# Shaping a nanobody against a Rhizobium DUF6894 protein

The starting design is a 126-residue nanobody set against a DUF6894 domain-containing protein from an unclassified Rhizobium.

Target sequence: MPIYFLHIRHSDSVDEDLEGASFDTLDEATSNAAGALRELVAQNLRAARQIDIYGIEITDPTGAVVASVSVEDAVLRELYQKDR

Starting nanobody: QVQLVESGGGSVQAGGSLRLSCAASGNTFGLLAMGWFRQAPGKEREGVAALLIFFNRTYYADSVKGRFTVSLDNAKNTVYLQMNSLKPEDTALYYCAAAERRGRYSQLSPEQYDYWGQGTQVTVSA

Folding the sequences together gives this model.
Amino acid sequence: MPIYFLHIRHSDSVDEDLEGASFDTLDEATSNAAGALRELVAQNLRAARQIDIYGIEITDPTGAVVASVSVEDAVLRELYQKDR
Amino acid sequence: QVQLVESGGGSVQAGGSLRLSCAASGNTFGLLAMGWFRQAPGKEREGVAALLIFFNRTYYADSVKGRFTVSLDNAKNTVYLQMNSLKPEDTALYYCAAAERRGRYSQLSPEQYDYWGQGTQVTVSA
């Protein structure tokens, strides 16, 4: 099973995932990242905090970026693009 | 600003089971991880199990894989450690810890954790 690293991007910094996790597929890693972003955004909104999280960048063990999930894609696009 | 209170420790014979609980209270917004650490007399504190709250990802020390399970009741802000097939070597003071930030180290690294409980004793007799 491939290992992916899910890094959280903020406006001025990155929370680097140094351990990574195994996923059956890249689609599963991407879905995990999207779910985490939705929960992080919801928590910030409930606390009345400004959201400075841009998304999650997914890398493989070589450091190559294999996917990214933006807050726009994970949160806003799902809300406004249903059944078009 | 976060208080952590462990419970569920005690004495058990080898092969037995215990379930530890850790309730988080106070300003728990922003917590990204919760985990369990242990320290036996004369030894360094070591990571046992950790959970990344929003990612639902778990990590275990090799010495406890297959025997221990960490889980979270998000509604109660409570993390559990189910410990099965206990061995005398598992005897230690067990600490709950929580982190607002993830570090550049493994999730079982104490340096990553911001808040700590007082500990609950687990004693496993032969």

Residues are numbered sequentially along each chain, not by an antibody scheme. Every structure here is a computed model, and every verdict on binding is a prediction rather than a measurement.

All three of the binder's CDR loops meet the target. In CDR2, Phe55 lies among the target's hydrophobic Leu6, Ile8, Ala36 and Ile56, while Phe54 rests along a helix at Ala36, Glu39, Leu40 and Gln43. The binder's Arg57 and Tyr59 reach an acidic target loop at Asp17 and Glu19. In CDR1, Phe29 leans on the target's Gln43, and in CDR3, Arg102 and Arg104 meet the target's Ile8 and Leu18, respectively.

Each trial modifies the template, meaning the best design so far.

## 1. What does R57D do?

The binder's Arg57 forms a salt bridge with the target's Asp17, hydrogen-bonds to the Gly20 backbone and rests on Ala21. With aspartate there, the design is predicted to bind far more weakly, and no reliable pose emerges. A negative charge beside Asp17 probably turns attraction into repulsion.

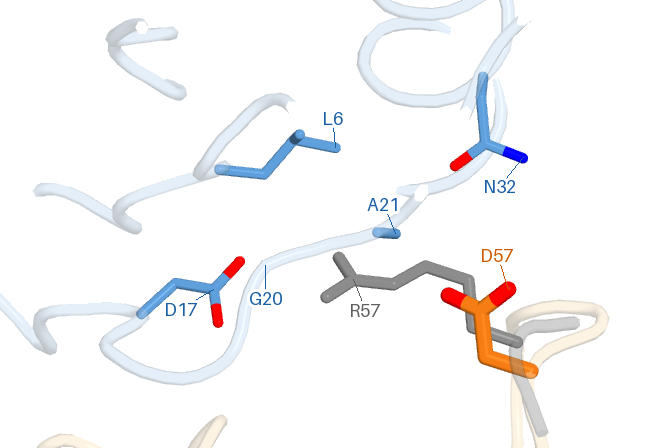
R57D near the target's Asp17, Gly20 and Ala21, with the old side chain gray, the new one orange and target residues blue. Here and below, any dashes link polar atoms that lie close in one sampled model; the text goes by what most predictions agree on, which may be fewer bonds.

## 2. How do F55Y, Y59F and Y105A fare together?

The binder's Phe55 fills the hydrophobic patch around the target's Leu6, Tyr59 rests on Glu19, and Tyr105 grazes Leu18. The trio falls far behind in the prediction, with no dependable placement on the target. A hydroxyl at 55 may suit its greasy surroundings poorly, but no single change can be blamed.

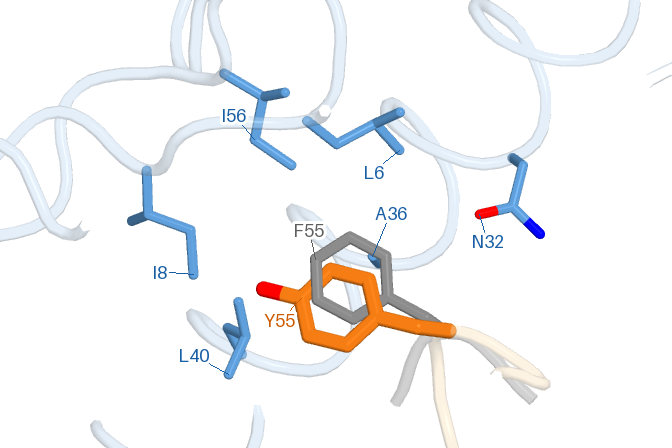
F55Y among the target's Leu6, Ile8, Ala36 and Ile56.

## 3. What happens with L52R?

The binder's Leu52 makes no lasting contact with the target. Arginine is predicted to bind more tightly, and this design becomes the template. Arg52 hydrogen-bonds to the target's Leu6 backbone and pairs with Asp17, so its reach and charge probably put an idle position to use. The pose shifts: the binder's Arg57 leaves Asp17 and Gly20 for Ser22 and Phe23, and Arg102 moves from Ile8 to His10.

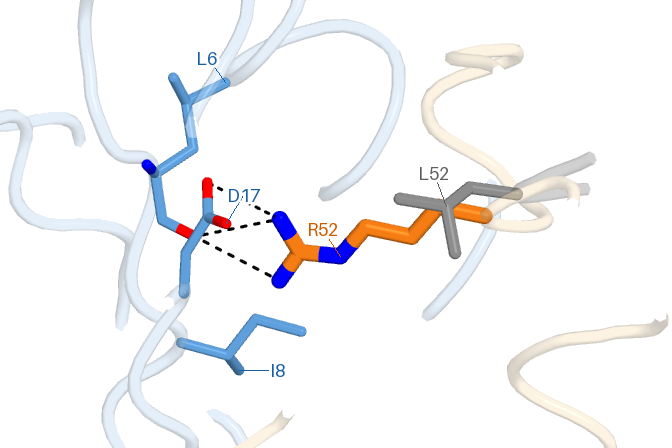
L52R beside the target's Leu6, Ile8 and Asp17.

## 4. And with R52M?

The binder's Arg52 holds the target's Leu6 backbone and Asp17. Methionine is predicted to be deleterious. It only brushes the target's Ile8, and although it is long and flexible, it offers neither a charge nor a hydrogen-bond donor, which likely explains the loss.

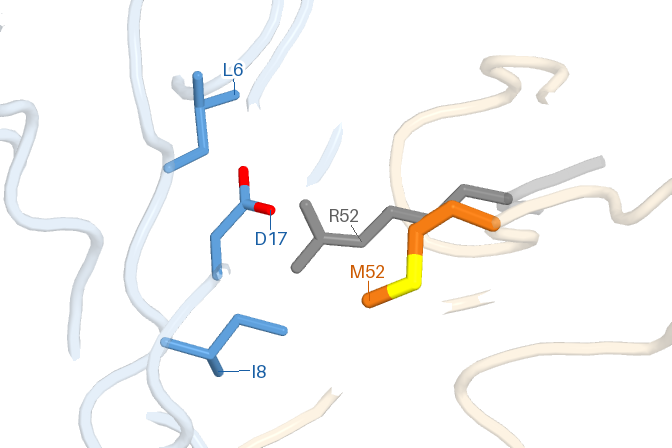
R52M beside the target's Leu6, Ile8 and Asp17.

## 5. What comes of T28L?

The binder's Thr28, in CDR1, has no stable contact with the target. Leucine comes out ahead in the prediction and joins the template. It just reaches the target's Gln43, and the binder's Arg52 now also lies against Asp17. These small differences do not clearly explain the gain.

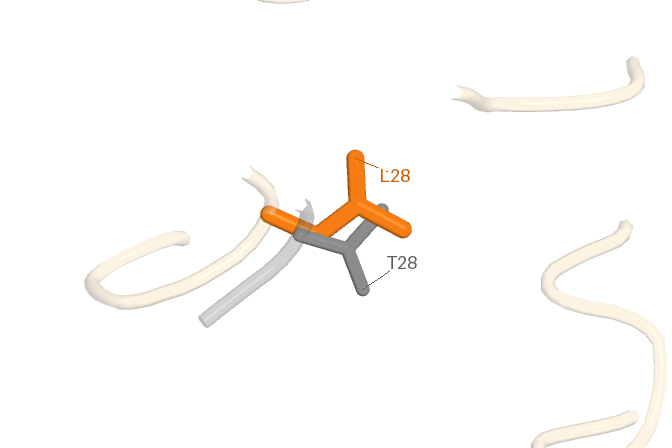
T28L, with no target residue close enough to be drawn.

## 6. What follows from F29Y, R52Y and G103R?

The binder's Phe29 now rests on the target's Gln43, Asn44, Ala47 and Arg49. Arg52 holds Leu6 and Asp17, and the Gly103 backbone bonds to Asp15. The combination is predicted to be strongly deleterious. The pose shifts, Tyr29 only skims the helix, and Tyr52 and Arg103 find no lasting partners. The binder's Arg57 returns to Asp17, evidently without making up the loss. Removing Arg52 probably contributes, given trial 4.

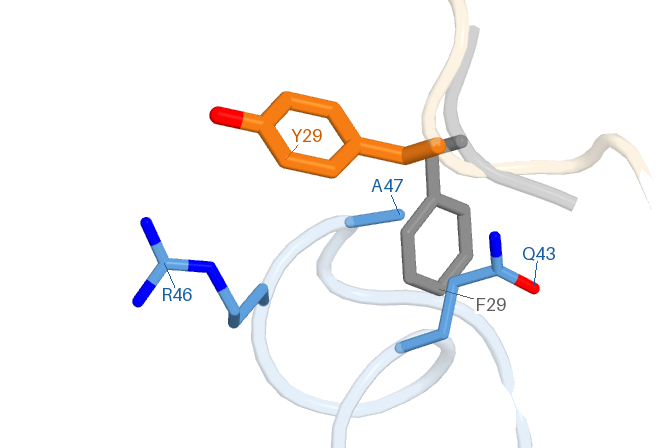
F29Y near the target's Gln43, Arg46 and Ala47, with the old binder laid onto the new pose.

## 7. What does Q107P do?

The binder's Gln107 lies against the target's Glu19 and bonds to it through the backbone. Proline is predicted to be neutral, so the template keeps glutamine. Pro107 still touches Glu19 but has no backbone NH to donate, and the neighbouring Ser106 also loses its bond to Glu19. A stiffer loop may offset these losses.

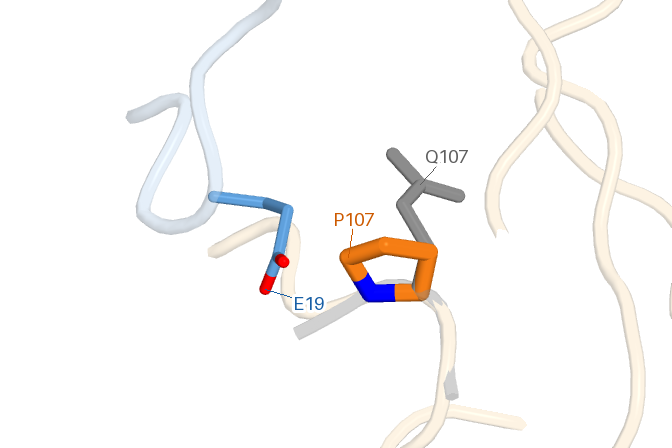
Q107P beside the target's Glu19.

## 8. How do F55L, R102N and Q107K fare?

The binder's Phe55 occupies the hydrophobic patch, Arg102 engages the target's His10 and Asp15, and Gln107 holds Glu19. This design is predicted to bind much more weakly and yields no trustworthy pose. Leucine may underfill the patch, and asparagine cannot form a salt bridge with Asp15, but the effects cannot be separated.

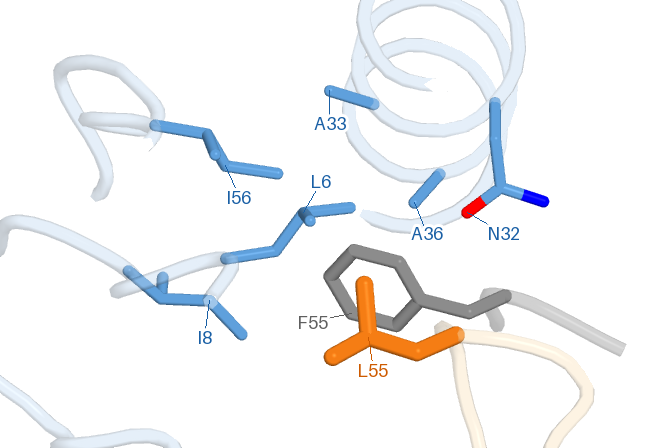
F55L among the target's Leu6, Ile8, Ala36 and Ile56.

## 9. What about G30D?

The binder's Gly30 makes only glancing contact with the target's Gln43. Aspartate comes out about level in the prediction and is not kept. Asp30 forms a salt bridge with the target's Arg49, and the binder's Phe29 gains a backbone bond to Gln43. The cost of drawing charged groups away from water may cancel the benefit.

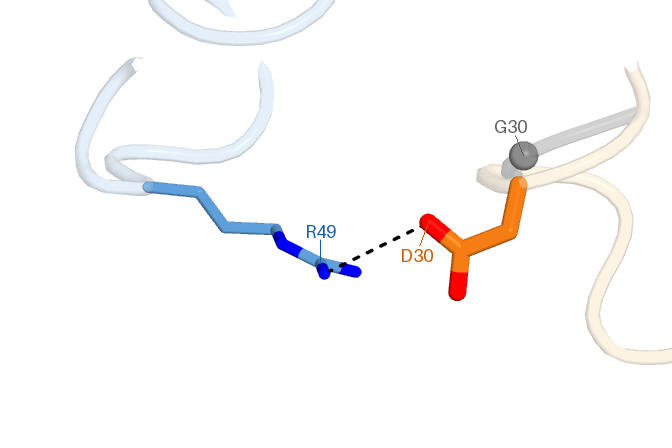
G30D beside the target's Arg49.

## 10. What happens with L32F and R52T?

The binder's Leu32 grazes the target's Asp15, while Arg52 links Leu6 and Asp17. The pair comes out far behind in the prediction, with no credible pose. Threonine is probably too short to replace arginine's bonds, and the larger ring at 32 could add to the trouble.

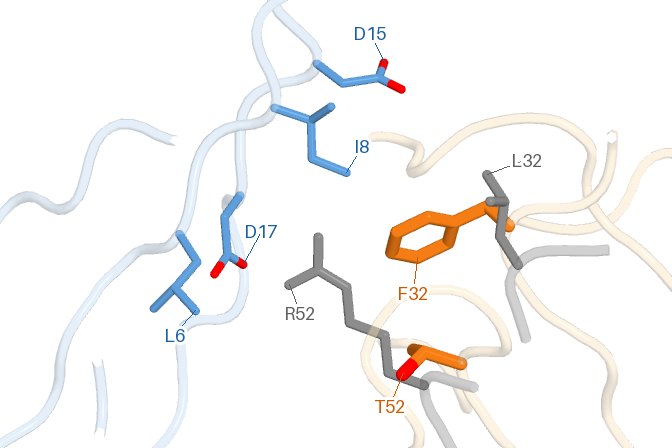
R52T and L32F near the target's Leu6, Ile8, Asp15 and Asp17.

## 11. What does F55I do?

The binder's Phe55 touches the target's Leu6, Ile8, Asn32, Ala36 and Ile56, and its backbone bonds to Asn32. Isoleucine alone is predicted to be severely deleterious, leaving the pose uncertain. Hydrophobicity seems insufficient here, since a short, branched side chain cannot cover the same surface as a flat ring.

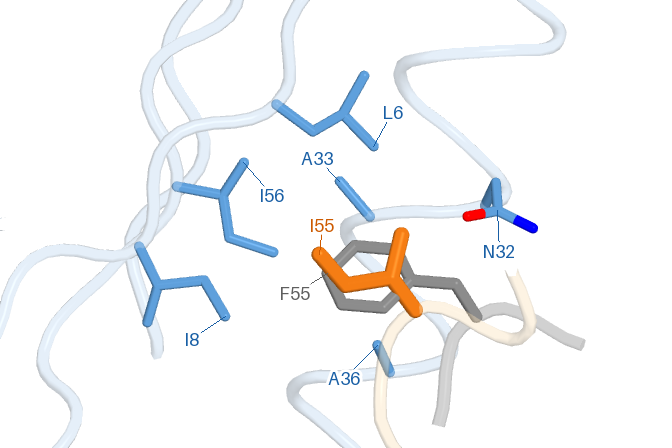
F55I among the target's Leu6, Ile8, Asn32, Ala36 and Ile56.

## 12. And F55A?

The same binder ring, seated between the target's strands and helix, is cut back to a methyl group. The design is predicted to bind far more weakly, again without a settled pose. Alanine presumably leaves the patch largely empty.

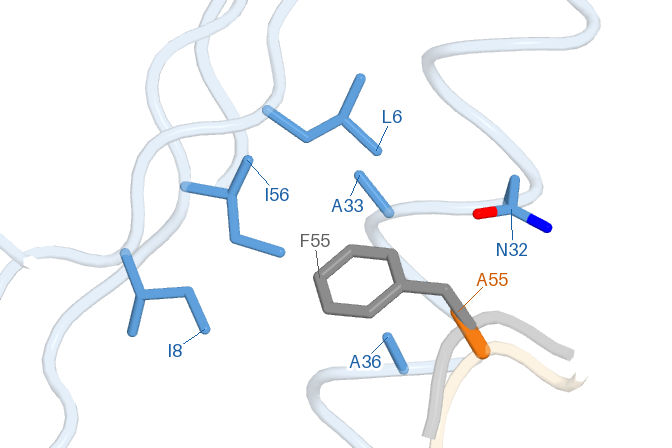
F55A among the target's Leu6, Ile8, Asn32, Ala36 and Ile56.

## 13. What comes of S106P?

The binder's Ser106 hydrogen-bonds to the target's Glu19. Proline comes out behind in the prediction. It makes no lasting contact, and the binder's Gln107 loses its backbone bond to Glu19 too. The binder's Arg101 gains a bond to the target's Ser13 and Arg57 touches Ala21, but proline may bend CDR3 away from its preferred fit.

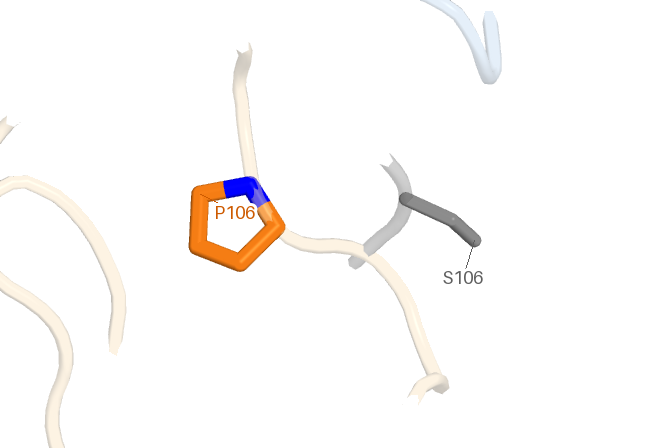
S106P, with the old binder laid onto the new pose and no target residue close enough to be drawn.

## 14. How do F29E, R57L and Y105F fare?

The binder's Phe29 lies along the target from Gln43 to Arg49. Arg57 bonds to the Ser22 backbone and rests on Phe23 and Asn32, while Tyr105 skims Leu18 and Glu19. Together the changes are predicted to be beneficial, and all enter the template.

Glu29 pairs with the target's Arg49 and bonds through its backbone to Gln43. Leu57 sits on Ala21, Phe23 and Asn32, and Phe105 forms backbone-to-backbone bonds with Glu16 and Leu18. With the binder's Arg52 serving Asp17, position 57 may no longer need a charge. Which change matters most is unresolved.

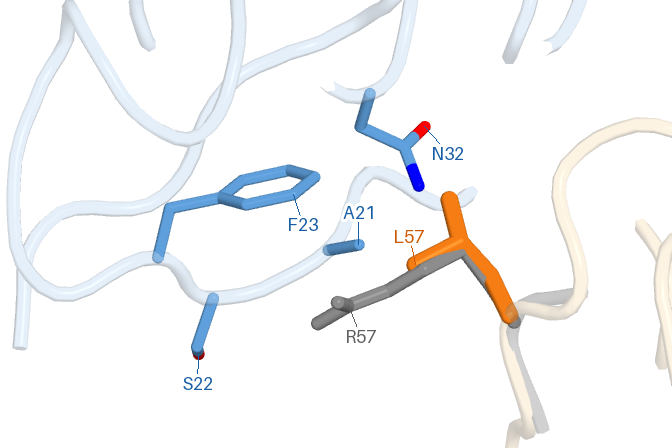
R57L beside the target's Ala21, Ser22, Phe23 and Asn32.

## 15. What follows from L57M, S106P and L108F?

The binder's Leu57 covers the target's Ala21, Phe23 and Asn32. Ser106 touches Leu18 and bonds to Glu19, which Leu108 brushes. The set is predicted to bind much more weakly. Met57 keeps Ala21 and Phe23, but Pro106 and Phe108 have no stable contacts, and the binder's Tyr59 leaves Glu19. Proline at 106 is a plausible contributor, given trial 13.

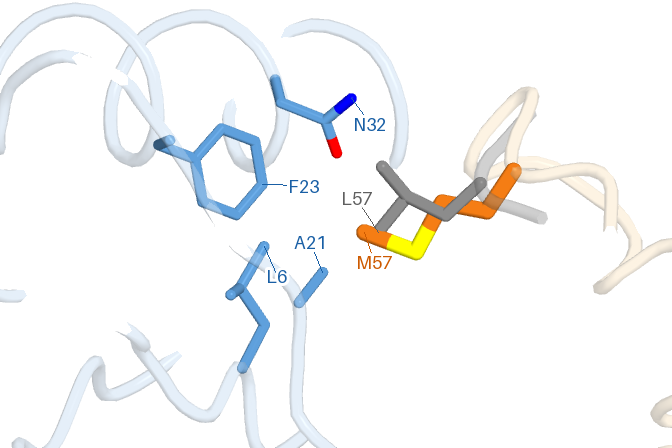
L57M beside the target's Ala21, Phe23 and Asn32.

## 16. What happens with G30L, F55Y and R104G?

The binder's Gly30 has no regular partner, Phe55 fills the hydrophobic patch, and Arg104 rests on the target's Glu16 and Leu18, forming a salt bridge with Glu16. The prediction puts this design far behind. Leu30 grazes Arg49, Tyr55 stays in the patch but loses Ile8, and Gly104 holds Glu16 only through its backbone. A poorer ring fit and the lost charge pair could both matter.

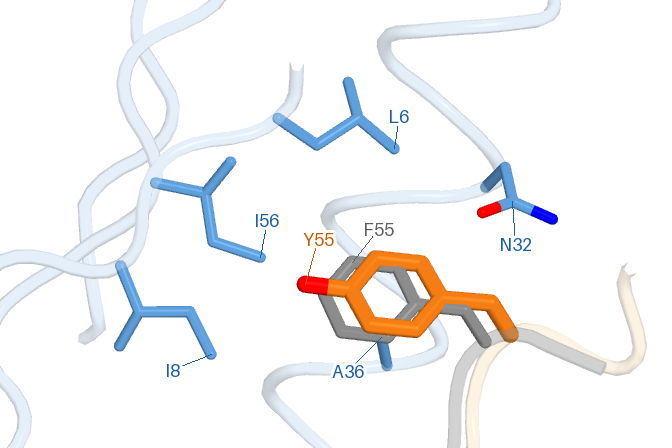
F55Y among the target's Leu6, Ile8, Asn32, Ala36 and Ile56.

## 17. What does R102M do?

The binder's Arg102 hydrogen-bonds to the target's His10, rests on His10 and Asp15, and forms a salt bridge with Asp52. Methionine is predicted to be deleterious. It retains only the contact with Asp15, and the binder's Gly103 loses its backbone bond to that residue. The likely cost is giving up polar contacts with nothing gained elsewhere.

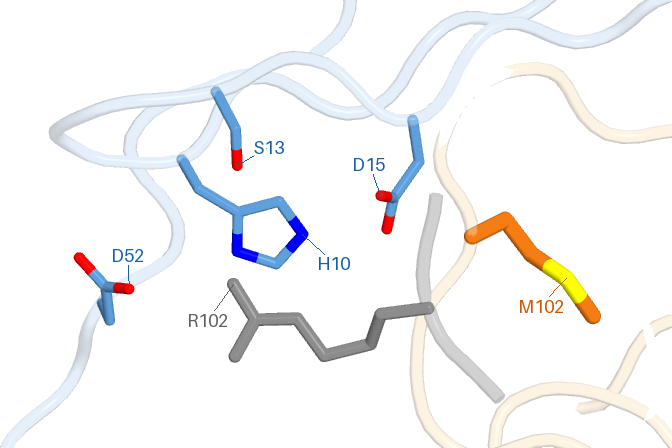
R102M near the target's His10, Asp15 and Asp52.

## 18. How does Q107P fare on this template?

As in trial 7, the binder's Gln107 touches the target's Glu19 and bonds to it through the backbone. Here proline is predicted to bind more tightly and is kept. Pro107 rests on Glu19 and the binder's Phe105 gains contact with Asp17, although Ser106 loses its Glu19 bond and Arg104 lies less closely against Glu16. Proline may stabilize the loop shape adopted since trial 14, though the contacts alone do not establish this.

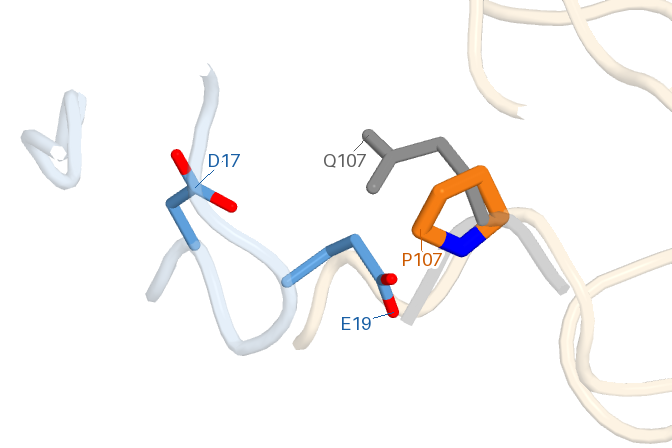
Q107P near the target's Asp17 and Glu19.

## 19. What comes of F54N and R102L?

The binder's Phe54 lies on the target's Glu39, Leu40 and Gln43, while Arg102 engages His10, Asp15 and Asp52. The pair comes out ahead in the prediction, and both changes are kept. Asn54 preserves those helix contacts and adds a hydrogen bond to Gln43, while Leu102 touches only Asp15. The binder's Glu29 gains a salt bridge with Arg46 and a backbone bond to Arg49. A better polar match along the helix may outweigh the loss of arginine's bonds, but neither change is tested alone.

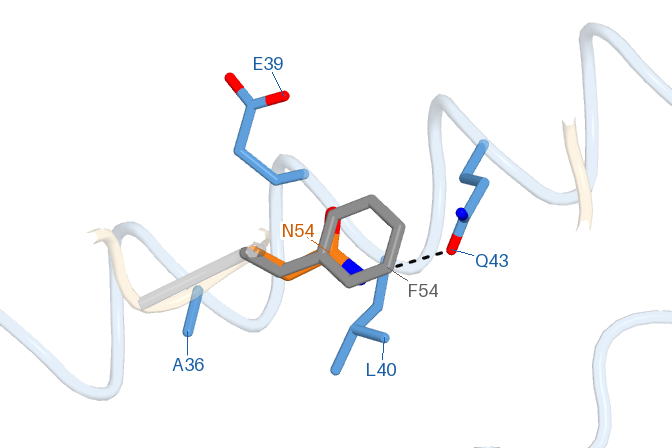
F54N beside the target's Ala36, Glu39, Leu40 and Gln43.

## What the target wants from a binder

The design from trial 19 is the best overall. It carries T28L, F29E, L52R, F54N, R57L, R102L, Y105F and Q107P, has a confidently modelled interface, and is predicted to bind far more tightly than the start.

Final nanobody: QVQLVESGGGSVQAGGSLRLSCAASGNLEGLLAMGWFRQAPGKEREGVAALRINFNLTYYADSVKGRFTVSLDNAKNTVYLQMNSLKPEDTALYYCAAAERLGRFSPLSPEQYDYWGQGTQVTVSA

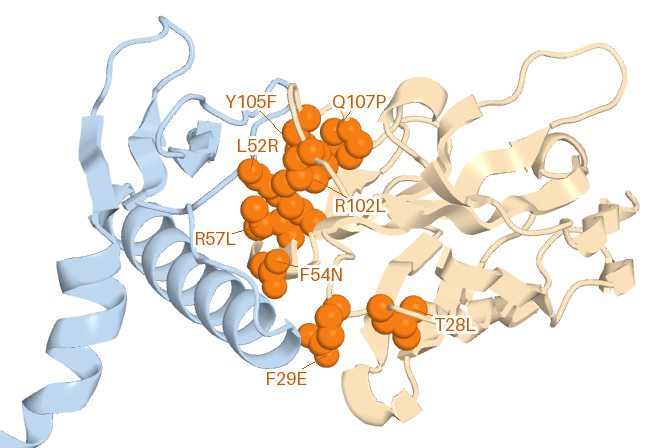
The whole final complex, with the target pale blue, the binder pale orange and the side chains that differ from the start as orange spheres.

The predictions favor a CDR2 built around Phe55, in the target's Leu6, Ile8, Ala36 and Ile56 patch, and Arg52, which reaches the Leu6 backbone and Asp17. Once Arg52 is present, leucine at 57 suits the target's Ala21 and Phe23.

Along the target's helix, the favored design is polar, with the binder's Glu29 near Arg46 and Arg49 and its Asn54 at Gln43, though both arrive alongside other changes. Leu28 is favored for less obvious reasons.

At the target's acidic loop, from Asp15 to Glu19, the predictions favor a CDR3 that makes backbone bonds through Gly103 and Phe105, offers Arg104 to Glu16 and lays Pro107 on Glu19. That proline's predicted benefit depends on the template. Context may also matter at binder position 102, where methionine alone is disfavored but leucine is accepted alongside Asn54.

The predictions argue against shrinking or otherwise replacing the binder's Phe55, removing Arg52, placing an acid at 57 near the target's Asp17, and putting proline at 106.